The target is a YugN-like family protein from Paenibacillaceae.

Target sequence: MIVENTGLDGLKSDLAYLDESAEKVGFIRWQWEYYRATYDYKIEFNNDDYYLRINTRAVEGKLERPDAVLAIEAVYMGRATFPHGLEYESEIPAQVIKTANSKLTELKELLEA

Starting antibody Fv, numbered sequentially along each chain: VH: QVQLQESGPGLVKPSETLSLTCTVSGFSVSSDSWHWVRQAPGKGLEWLGVINNKGLTAYNTPFTSRLTISVDTSKNQFSLKLSSVTAADTAVYYCARLPGEDGDHWGQGTLVTVSS VL: EIVLTQSPDFQSVTPKEKVTITCRASQSVLDYLHWYQQKPDQSPKLLIKHASELLSGIPSRFSGSGSGTDFTLTINSLEAEDAATYYCQQNFIPPFTFGQGTKLEIK

The two are predicted to dock like this:
């Protein structure tokens, strides 16, 4: 599920501040491309794991540097699949959506401060 | 320019481990993520896995129990090991940098045949 | 995992004609969809990244469009050297799957 109208798309932050802000909210950073960082928030509900995922792309510098500038490209949600994937065909429970929206608001407030 | 070159045995016996090395030149192996892709004769491309610059890996589902990708920074190389091979693992194996800011880079490919 | 289905599997085309190849994803990959060309006995080569970004050095007759689940590669005026197999690939989430391929031949 793509989460639209979050107000996060296009926001920029350096890597150090984005990591600090995301960690305060409870996100964990993943990366498997040199130009893209992915921030995941895991939500457990009824024996399923759901992820709120934020993809970012380096627009200045490289991800190994704390002063790299990242732009938020998209926000997604899905049910976790083995080993590290998401599937989007399952309906996302209303409680999971509420938790996700709360975390997105918290992160946006930190990044706009 | 970035260049990638596969090396390793072209013939592997069933049940043994397929082992390949990719030598990277023109770029530091510790500064990017690196992929293995294979192509069985007459078939399409099959993504095997990736290793990032911090050692985090992701593997294609059929290979999670048999595949290991690793990096040797001292030799500027990354490697593939695929255990318990069968004839179904016969393919051309490519190492690659996929896709990046400046495009992609592939090795020339090496044919590995699994046969007694 | 995300399955990419290309259409057609094979097409025989006349030079100078327009060619359209489609790639459909089993779930949204946004614009994390890339197109590769592979000629016989050669390594694949990236043509288009992120659905529509043409790589430097790739002829302008190639273009890409789409987002989400439906993507199109277009060759506006086919040249003889464009005879090859074309693959889409997604890198939205692992595994970073390829489509099954589309082979183009020149009549």
């Amino acid at each position: 599920m793509i989460v639209e109208n979050t107000g996060l798309d296009g926001l920029k932050s350096d890597l150090a501040y984005l990591d600090e802000s995301a960690e305060k909210v409870g996100f964990i950073r993943w990366q498997w491309e040199y130009y893209r960082a992915t921030y995941d928030y895991k939500i457990e509900f009824n024996n399923d794991d759901y992820y709120l995922r934020i993809n970012t792309r380096a627009v200045e510098g490289k991800l190994e540097r704390p002063d790299a500038v990242l732009a938020i490209e998209a926000v997604y949600m899905g049910r976790a699949t083995f080993p590290h994937g998401l599937e989007y065909e399952s309906e996302i429970p209303a409680q999971v959506i509420k938790t996700a929206n709360s975390k997105l608001t918290e992160l946006k407030e930190l990044l706009e401060a | 320019q970035v260049q990638l070159q596969e090396s390793g045995p072209g013939l592997v016996k069933p049940s043994e481990t397929l082992s390949l090395t990719c030598t990277v030149s023109g770029f530091s192996v510790s500064s990017d993520s690196w992929h293995w892709v294979r192509q069985a004769p007459g078939k399409g491309l099959e993504w095997l896995g990736v290793i990032n610059n911090k050692g985090l890996t992701a593997y294609n589902t059929p290979f999670t129990s048999r595949l290991t990708i690793s990096v040797d920074t001292s030799k500027n190389q990354f490697s593939l090991k695929l255990s318990s091979v069968t004839a179904a693992d016969t393919a051309v194996y490519y190492c690659a940098r996929l896709p990046g800011e400046d495009g992609d880079h592939w090795g020339q490919g090496t044919l590995v045949t699994v046969s007694s | 995992e995300i399955v990419l289905t290309q259409s057609p599997d094979f097409q025989s085309v006349t030079p100078k004609e327009k060619v359209t190849i489609t790639c459909r994803a089993s779930q949204s990959v946004l614009d994390y969809l890339h197109w590769y060309q592979q000629k016989p006995d050669q390594s694949p080569k990236l043509l288009i990244k992120h659905a529509s970004e043409l790589l430097s050095g790739i002829p302008s007759r190639f273009s890409g469009s789409g987002s989400g689940t439906d993507f199109t590669l277009t060759i506006n005026s086919l040249e003889a050297e464009d005879a090859a197999t074309y693959y889409c690939q997604q890198n939205f989430i692992p595994p970073f799957t390829f489509g099954q391929g589309t082979k183009l031949e020149i009549k």

All structures and outcomes here are computed predictions, untested by experiment.

## Mutant 1

Heavy-chain N53→Q with light-chain E53→D, N91→R and I93→G is predicted to render the binder neither more nor less potent than the starting design, our first template. Light-chain R91 gains a salt bridge to target E33 but gives up the hydrogen bond to target Y35, while glycine removes the packing against target Y88. Gains and losses may cancel.

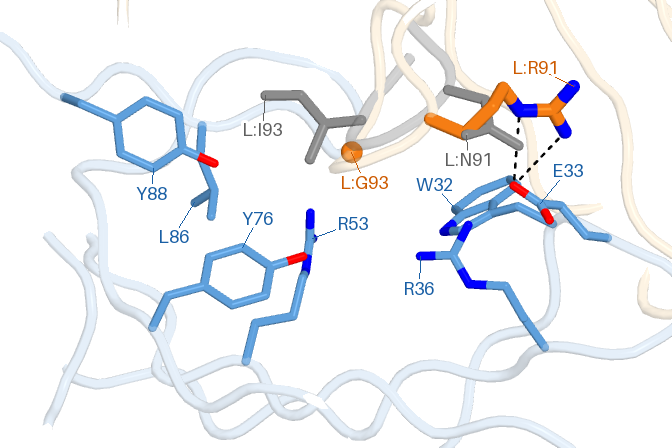
Light-chain N91→R and I93→G near target E33 and Y88, with old side chains gray, new ones orange and target residues blue. Dashes in these pictures mark polar contacts in a single prediction; the text follows the consensus of the predictions, so the two can differ.

## Mutant 2

The predicted binding outcome for light-chain L30→T and F92→I, compared with the template, is a loss. The leucine only grazes target A74, whereas the phenylalanine rests against target Y76. Losing that aromatic pairing is a plausible cause, but the mutant cannot be placed reliably.

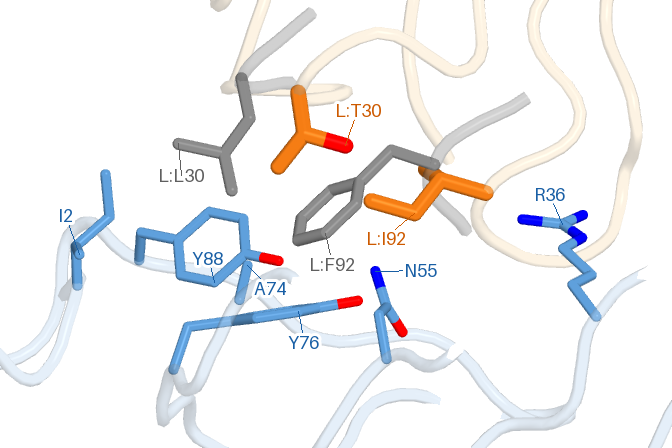
Light-chain F92→I and L30→T near target A74 and Y76.

## Mutant 3

Carrying heavy-chain S33→R and V50→I with light-chain Q27→R and F92→V, the binder is expected to bind far worse than the template. The original heavy-chain pair contacts target W32, and the light-chain pair meets target Y88 and Y76. With several contacts at stake and no dependable structure, no single change can be blamed.

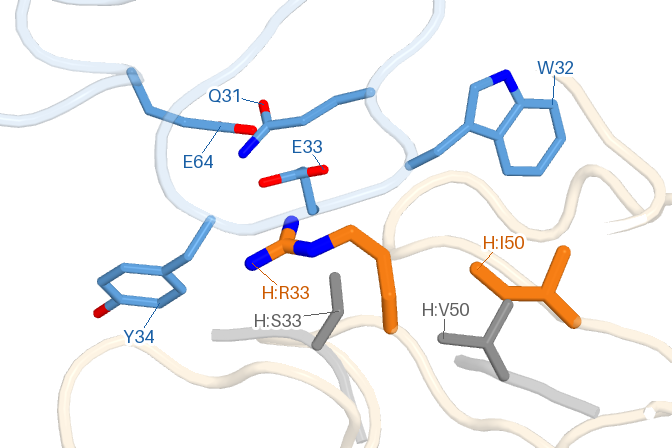
Heavy-chain S33→R and V50→I around target W32.

## Mutant 4

With heavy-chain G100→S and light-chain N91→S, the modelled binder attaches about as firmly as the template. Light-chain S91 keeps the backbone hydrogen bond to target R36 but drops the bond to target Y35, and heavy-chain E101 leaves target Y34. Those lost contacts seem dispensable here.

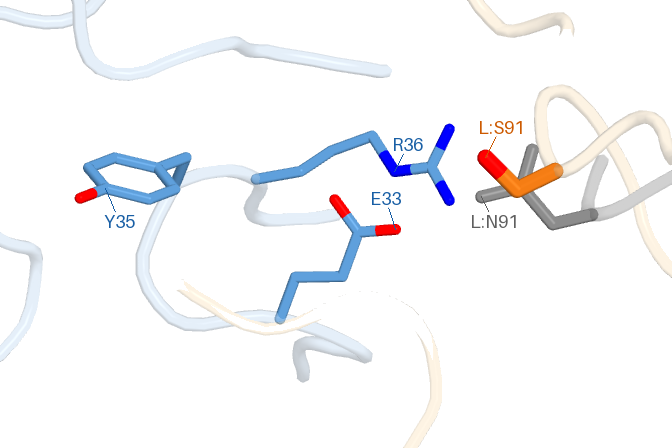
Light-chain N91→S beside target Y35 and R36.

## Mutant 5

Heavy-chain E101→F with light-chain F92→V leaves the predicted hold far looser than the template's. The glutamate lies against target Y34 and the original phenylalanine against target Y76. Valine may be too short to replace that ring, though the mutant's placement is uncertain and either change could contribute.

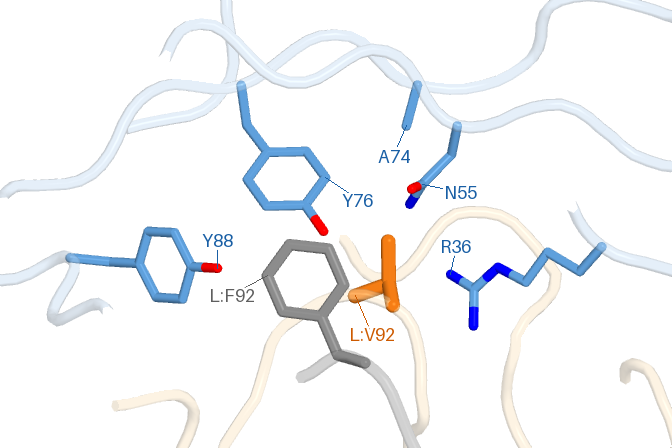
Light-chain F92→V near target N55 and Y76.

## Mutant 6

Light-chain Y32→K and I93→T render the binder about as potent as the template in the prediction. Lysine replaces packing on target R36 and E73 with a salt bridge to the latter, but sits near the positive target R57. Threonine trades target Y88 for hydrogen bonds to target R53 and Y76. The polar gains may only repay the lost packing.

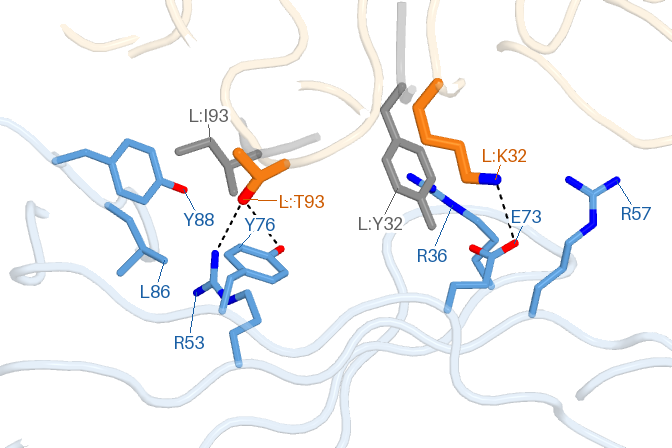
Light-chain I93→T and Y32→K among target R53, R57, E73 and Y76.

## Mutant 7

For heavy-chain S33→F and L56→Q with light-chain N91→W and I93→K, the computed outcome is a gain in binding over the template. In CDR-H1, phenylalanine exchanges a hydrogen bond to the target backbone for broad packing along target Q31 through Y34. Glutamine stays against target W30 and adds a hydrogen bond to the backbone of target R29.

The binder shifts, and the light-chain changes lose the bond to target Y35 and most contact with target Y88. This suggests, without proving, that the heavy chain supplies the benefit. All four changes enter the template.

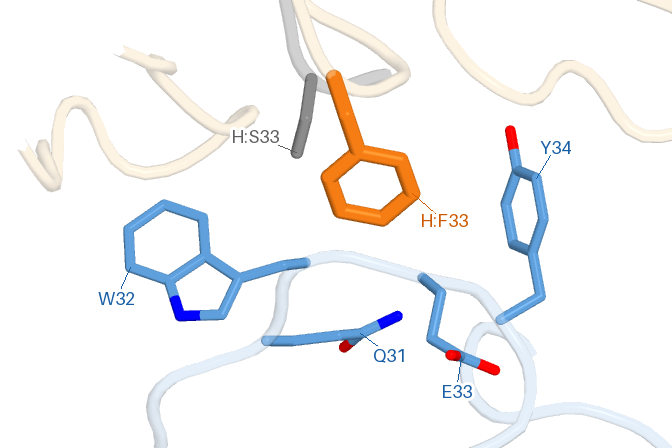
Heavy-chain S33→F along target Q31 to Y34, with the old binder laid onto the new pose.

## Mutant 8

Carrying heavy-chain I51→V and N53→Y, the binder is predicted to bind worse than the new template. Neither original residue engages the target much. Valine makes no lasting contact, while tyrosine adds hydrogen bonds to target R29 and Q31, so the contacts do not explain the decline.

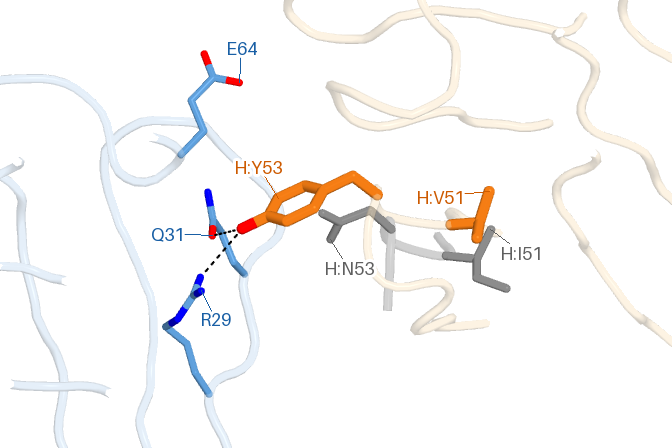
Heavy-chain N53→Y and I51→V, with target R29, Q31 and E64.

## Mutant 9

With light-chain W91→N and K93→I, the binder is expected to attach more firmly than the template. Asparagine adds a hydrogen bond to target E33. Where lysine only brushes target Y88, isoleucine settles against target Y76, G85 and L86, a patch that should suit a branched hydrocarbon. Both starting residues return to the template, alongside heavy-chain F33 and Q56.

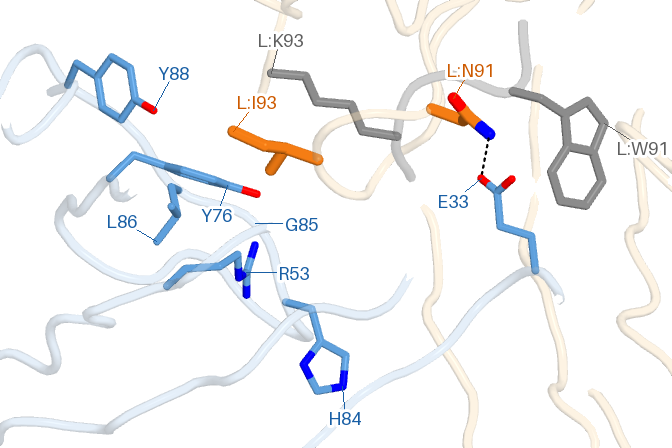
Light-chain K93→I and W91→N near target E33, Y76, G85 and L86.

## Mutant 10

Heavy-chain F33→W with light-chain F92→M leaves the modelled hold far looser than the template's. Tryptophan covers the same target stretch, Q31 to Y34, while methionine keeps target Y76 but loses target N55. Extra bulk at the first site or the missing ring at the second could be responsible.

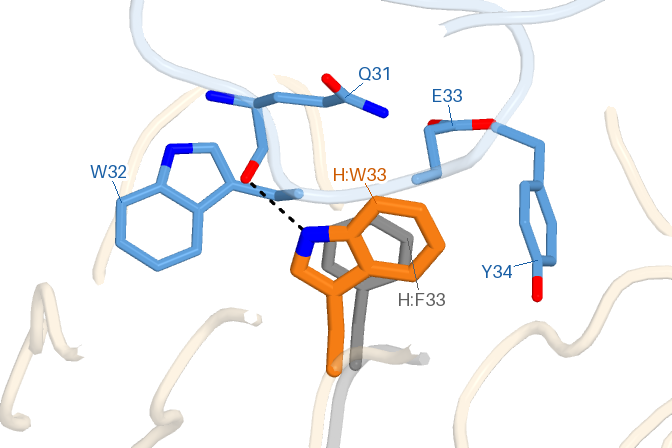
Heavy-chain F33→W against target Q31 to Y34.

## Mutant 11

Heavy-chain D32→F and light-chain D31→E are predicted to render the binder much less potent than the template. Phenylalanine contacts target Y34, as the aspartate does. The longer light-chain glutamate loses the salt bridge to target R57 and approaches target E73, so even a change that preserves charge may introduce repulsion.

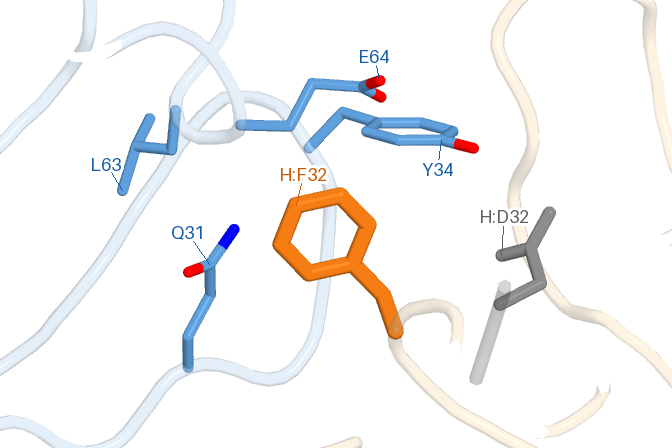
Heavy-chain D32→F near target Y34 and E64.

## Mutant 12

For heavy-chain K54→N and A58→V with light-chain F92→G and F96→I, the expected outcome is a large loss of binding against the template. There, the lysine pairs with target E64, heavy-chain A58 and light-chain F96 touch target W32, and light-chain F92 meets target N55 and Y76. No trustworthy arrangement emerges for the mutant, but removing both rings is probably costly.

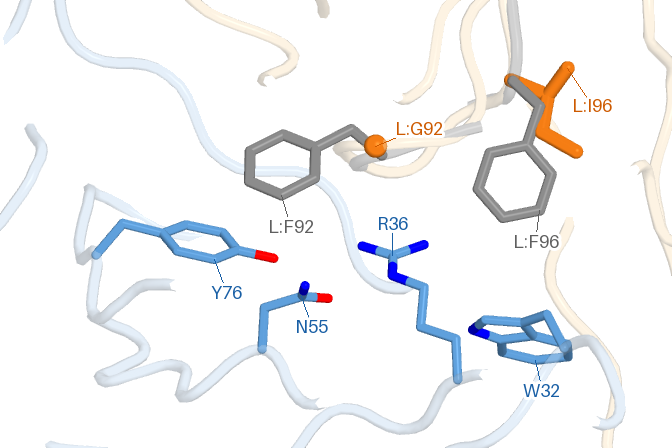
Light-chain F92→G and F96→I near target W32 and Y76, with the mutant laid onto the template's pose.

## Mutant 13

Carrying heavy-chain D32→E and F33→S, the modelled binder binds worse than the template. Glutamate preserves contact with target Y34. Serine touches target W32 and hydrogen-bonds to its backbone, but lacks the ring's packing on target Q31, E33 and Y34. That lost coverage, with nothing replacing it, may explain the result.

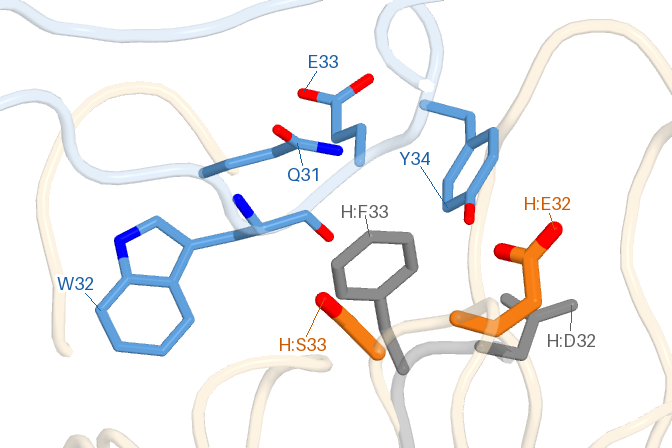
Heavy-chain F33→S and D32→E beside target Q31 to Y34.

## Mutant 14

With heavy-chain N53→K, K54→Q and Q56→L plus light-chain Q27→I, the binder is predicted to attach less firmly than the template. The salt bridge to target E64 moves from heavy-chain position 54 to 53, and leucine adds contact with target H84. However, light-chain position 27 loses target Y88 and light-chain F92 slips off target Y76, which may outweigh the additions.

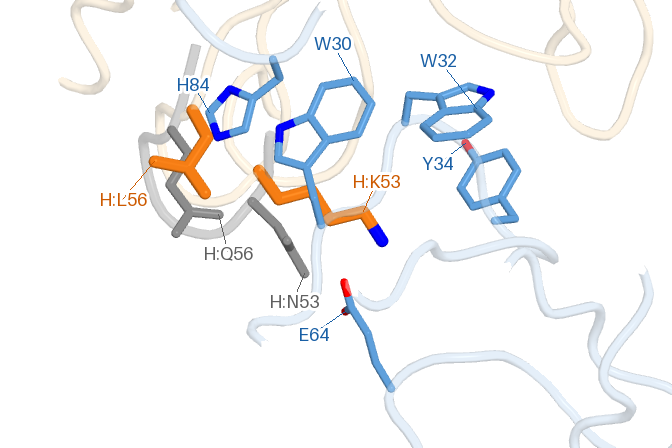
Heavy-chain Q56→L and N53→K near target W30, E64 and H84.

## Mutant 15

Heavy-chain F33→L and T57→I leave the computed hold about where the template has it. Leucine still covers target Q31 to E33, and heavy-chain E101 picks up target Y34, perhaps compensating for the missing ring. Heavy-chain position 57 remains peripheral, and the template stands.

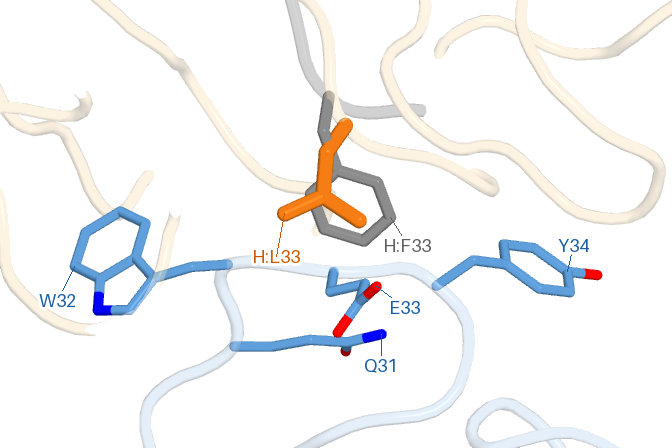
Heavy-chain F33→L alongside target Q31 to Y34.

## Mutant 16

Heavy-chain K54→R, T57→S and Y59→N with light-chain F92→H render the binder less potent than the template in the prediction. Arginine loses the salt bridge to target E64 yet stays near the positive target R29. Histidine gains hydrogen bonds to target R36 and Y76 but loses packing on target N55. Either could matter more than the other two changes, which lie at the interface's fringe.

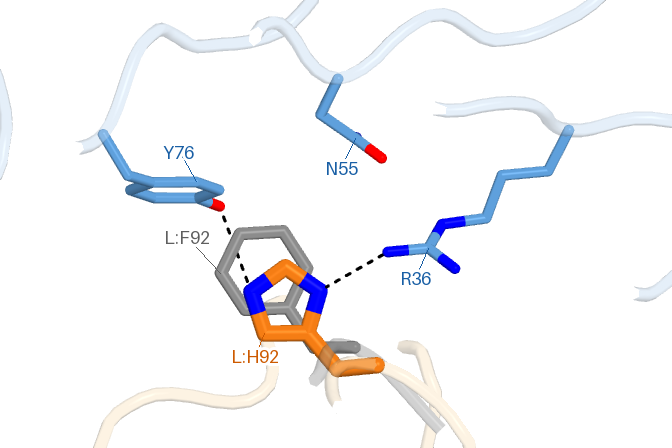
Light-chain F92→H among target R36, N55 and Y76.

## Mutant 17

The predicted binding outcome for heavy-chain F33→S and P99→M, relative to the template, is a gain. In CDR-H3, proline makes no lasting contact, whereas methionine lies against target E33 and forms a backbone-to-backbone hydrogen bond with target Y34. Replacing proline frees a backbone NH and relaxes the loop's geometry, which may permit that bond.

Serine covers less than phenylalanine, but keeps target W32 and bonds to the backbone of target Q31. Since the same change accompanies a loss in mutant 13, methionine probably supplies the benefit. Both changes enter the template.

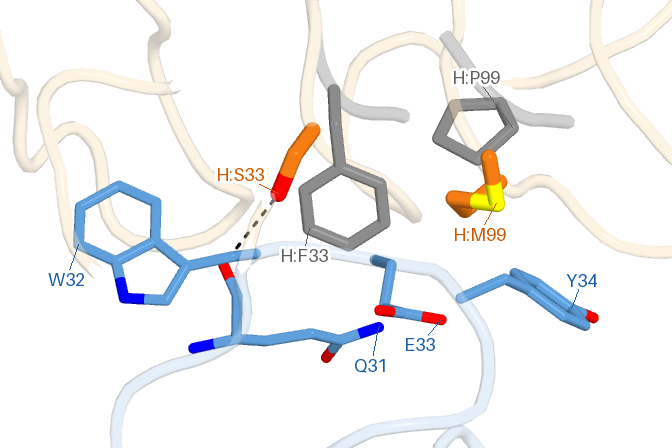
Heavy-chain F33→S and P99→M along target Q31 to Y34.

## Mutant 18

Carrying heavy-chain D32→N and light-chain N91→S, the binder is expected to bind far worse than the template. Serine preserves the bonds to target E33 and R36, but the new asparagine nearly loses target Y34, and packing on target Y35 and I2 disappears elsewhere. Mutant 4 tolerates this serine, so suspicion falls on losing the aspartate, although the templates differ.

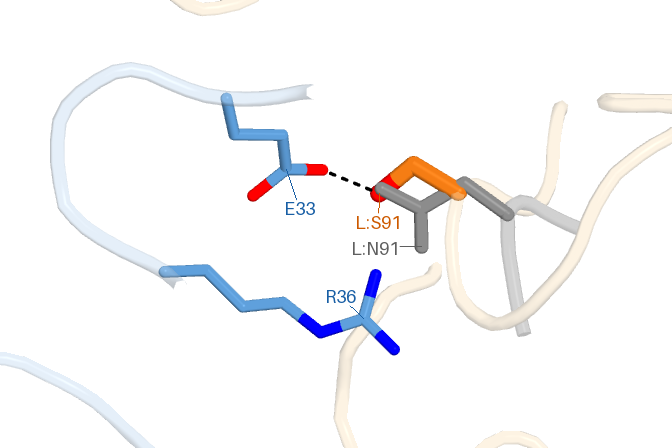
Light-chain N91→S beside target E33 and R36.

## What the predictions favor

Mutant 17 is the best design overall, with far better predicted binding than the start and a confidently modelled interface. It differs from the start only by heavy-chain L56→Q and P99→M.

Final sequence: VH: QVQLQESGPGLVKPSETLSLTCTVSGFSVSSDSWHWVRQAPGKGLEWLGVINNKGQTAYNTPFTSRLTISVDTSKNQFSLKLSSVTAADTAVYYCARLMGEDGDHWGQGTLVTVSS VL: EIVLTQSPDFQSVTPKEKVTITCRASQSVLDYLHWYQQKPDQSPKLLIKHASELLSGIPSRFSGSGSGTDFTLTINSLEAEDAATYYCQQNFIPPFTFGQGTKLEIK

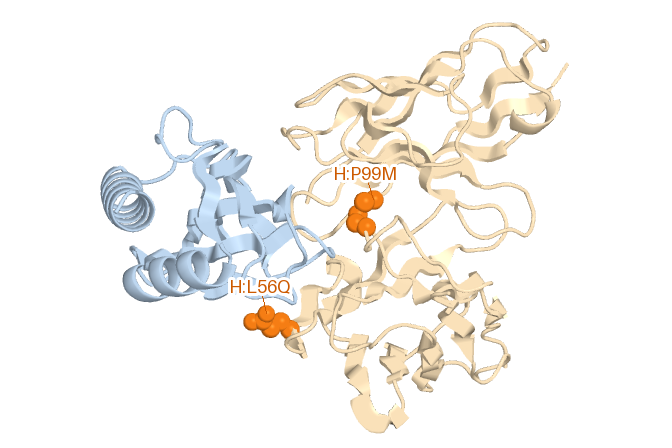
The final complex, with the target pale blue, the binder pale orange and side chains that differ from the start as orange spheres.

The predictions favor close coverage of target W30 to Y34. Heavy-chain V50, N52 and A58 and the aromatic light-chain F96 surround target W32, while heavy-chain Q56 rests on target W30. Coverage of target E33 can come from phenylalanine or leucine at heavy-chain position 33 or, better, from heavy-chain M99 paired with a small S33. Aspartate appears preferred at heavy-chain position 32, beside target Y34.

Around target R36 and Y76, they favor a hydrogen-bonding N91, an aromatic F92 and a hydrophobic I93 on the light chain. They disfavor every mutant that replaces light-chain F92 or heavy-chain D32, although neither is ever changed alone. They also caution against giving up a salt bridge while sitting beside a like charge, and against assuming that extra hydrogen bonds will improve on good packing.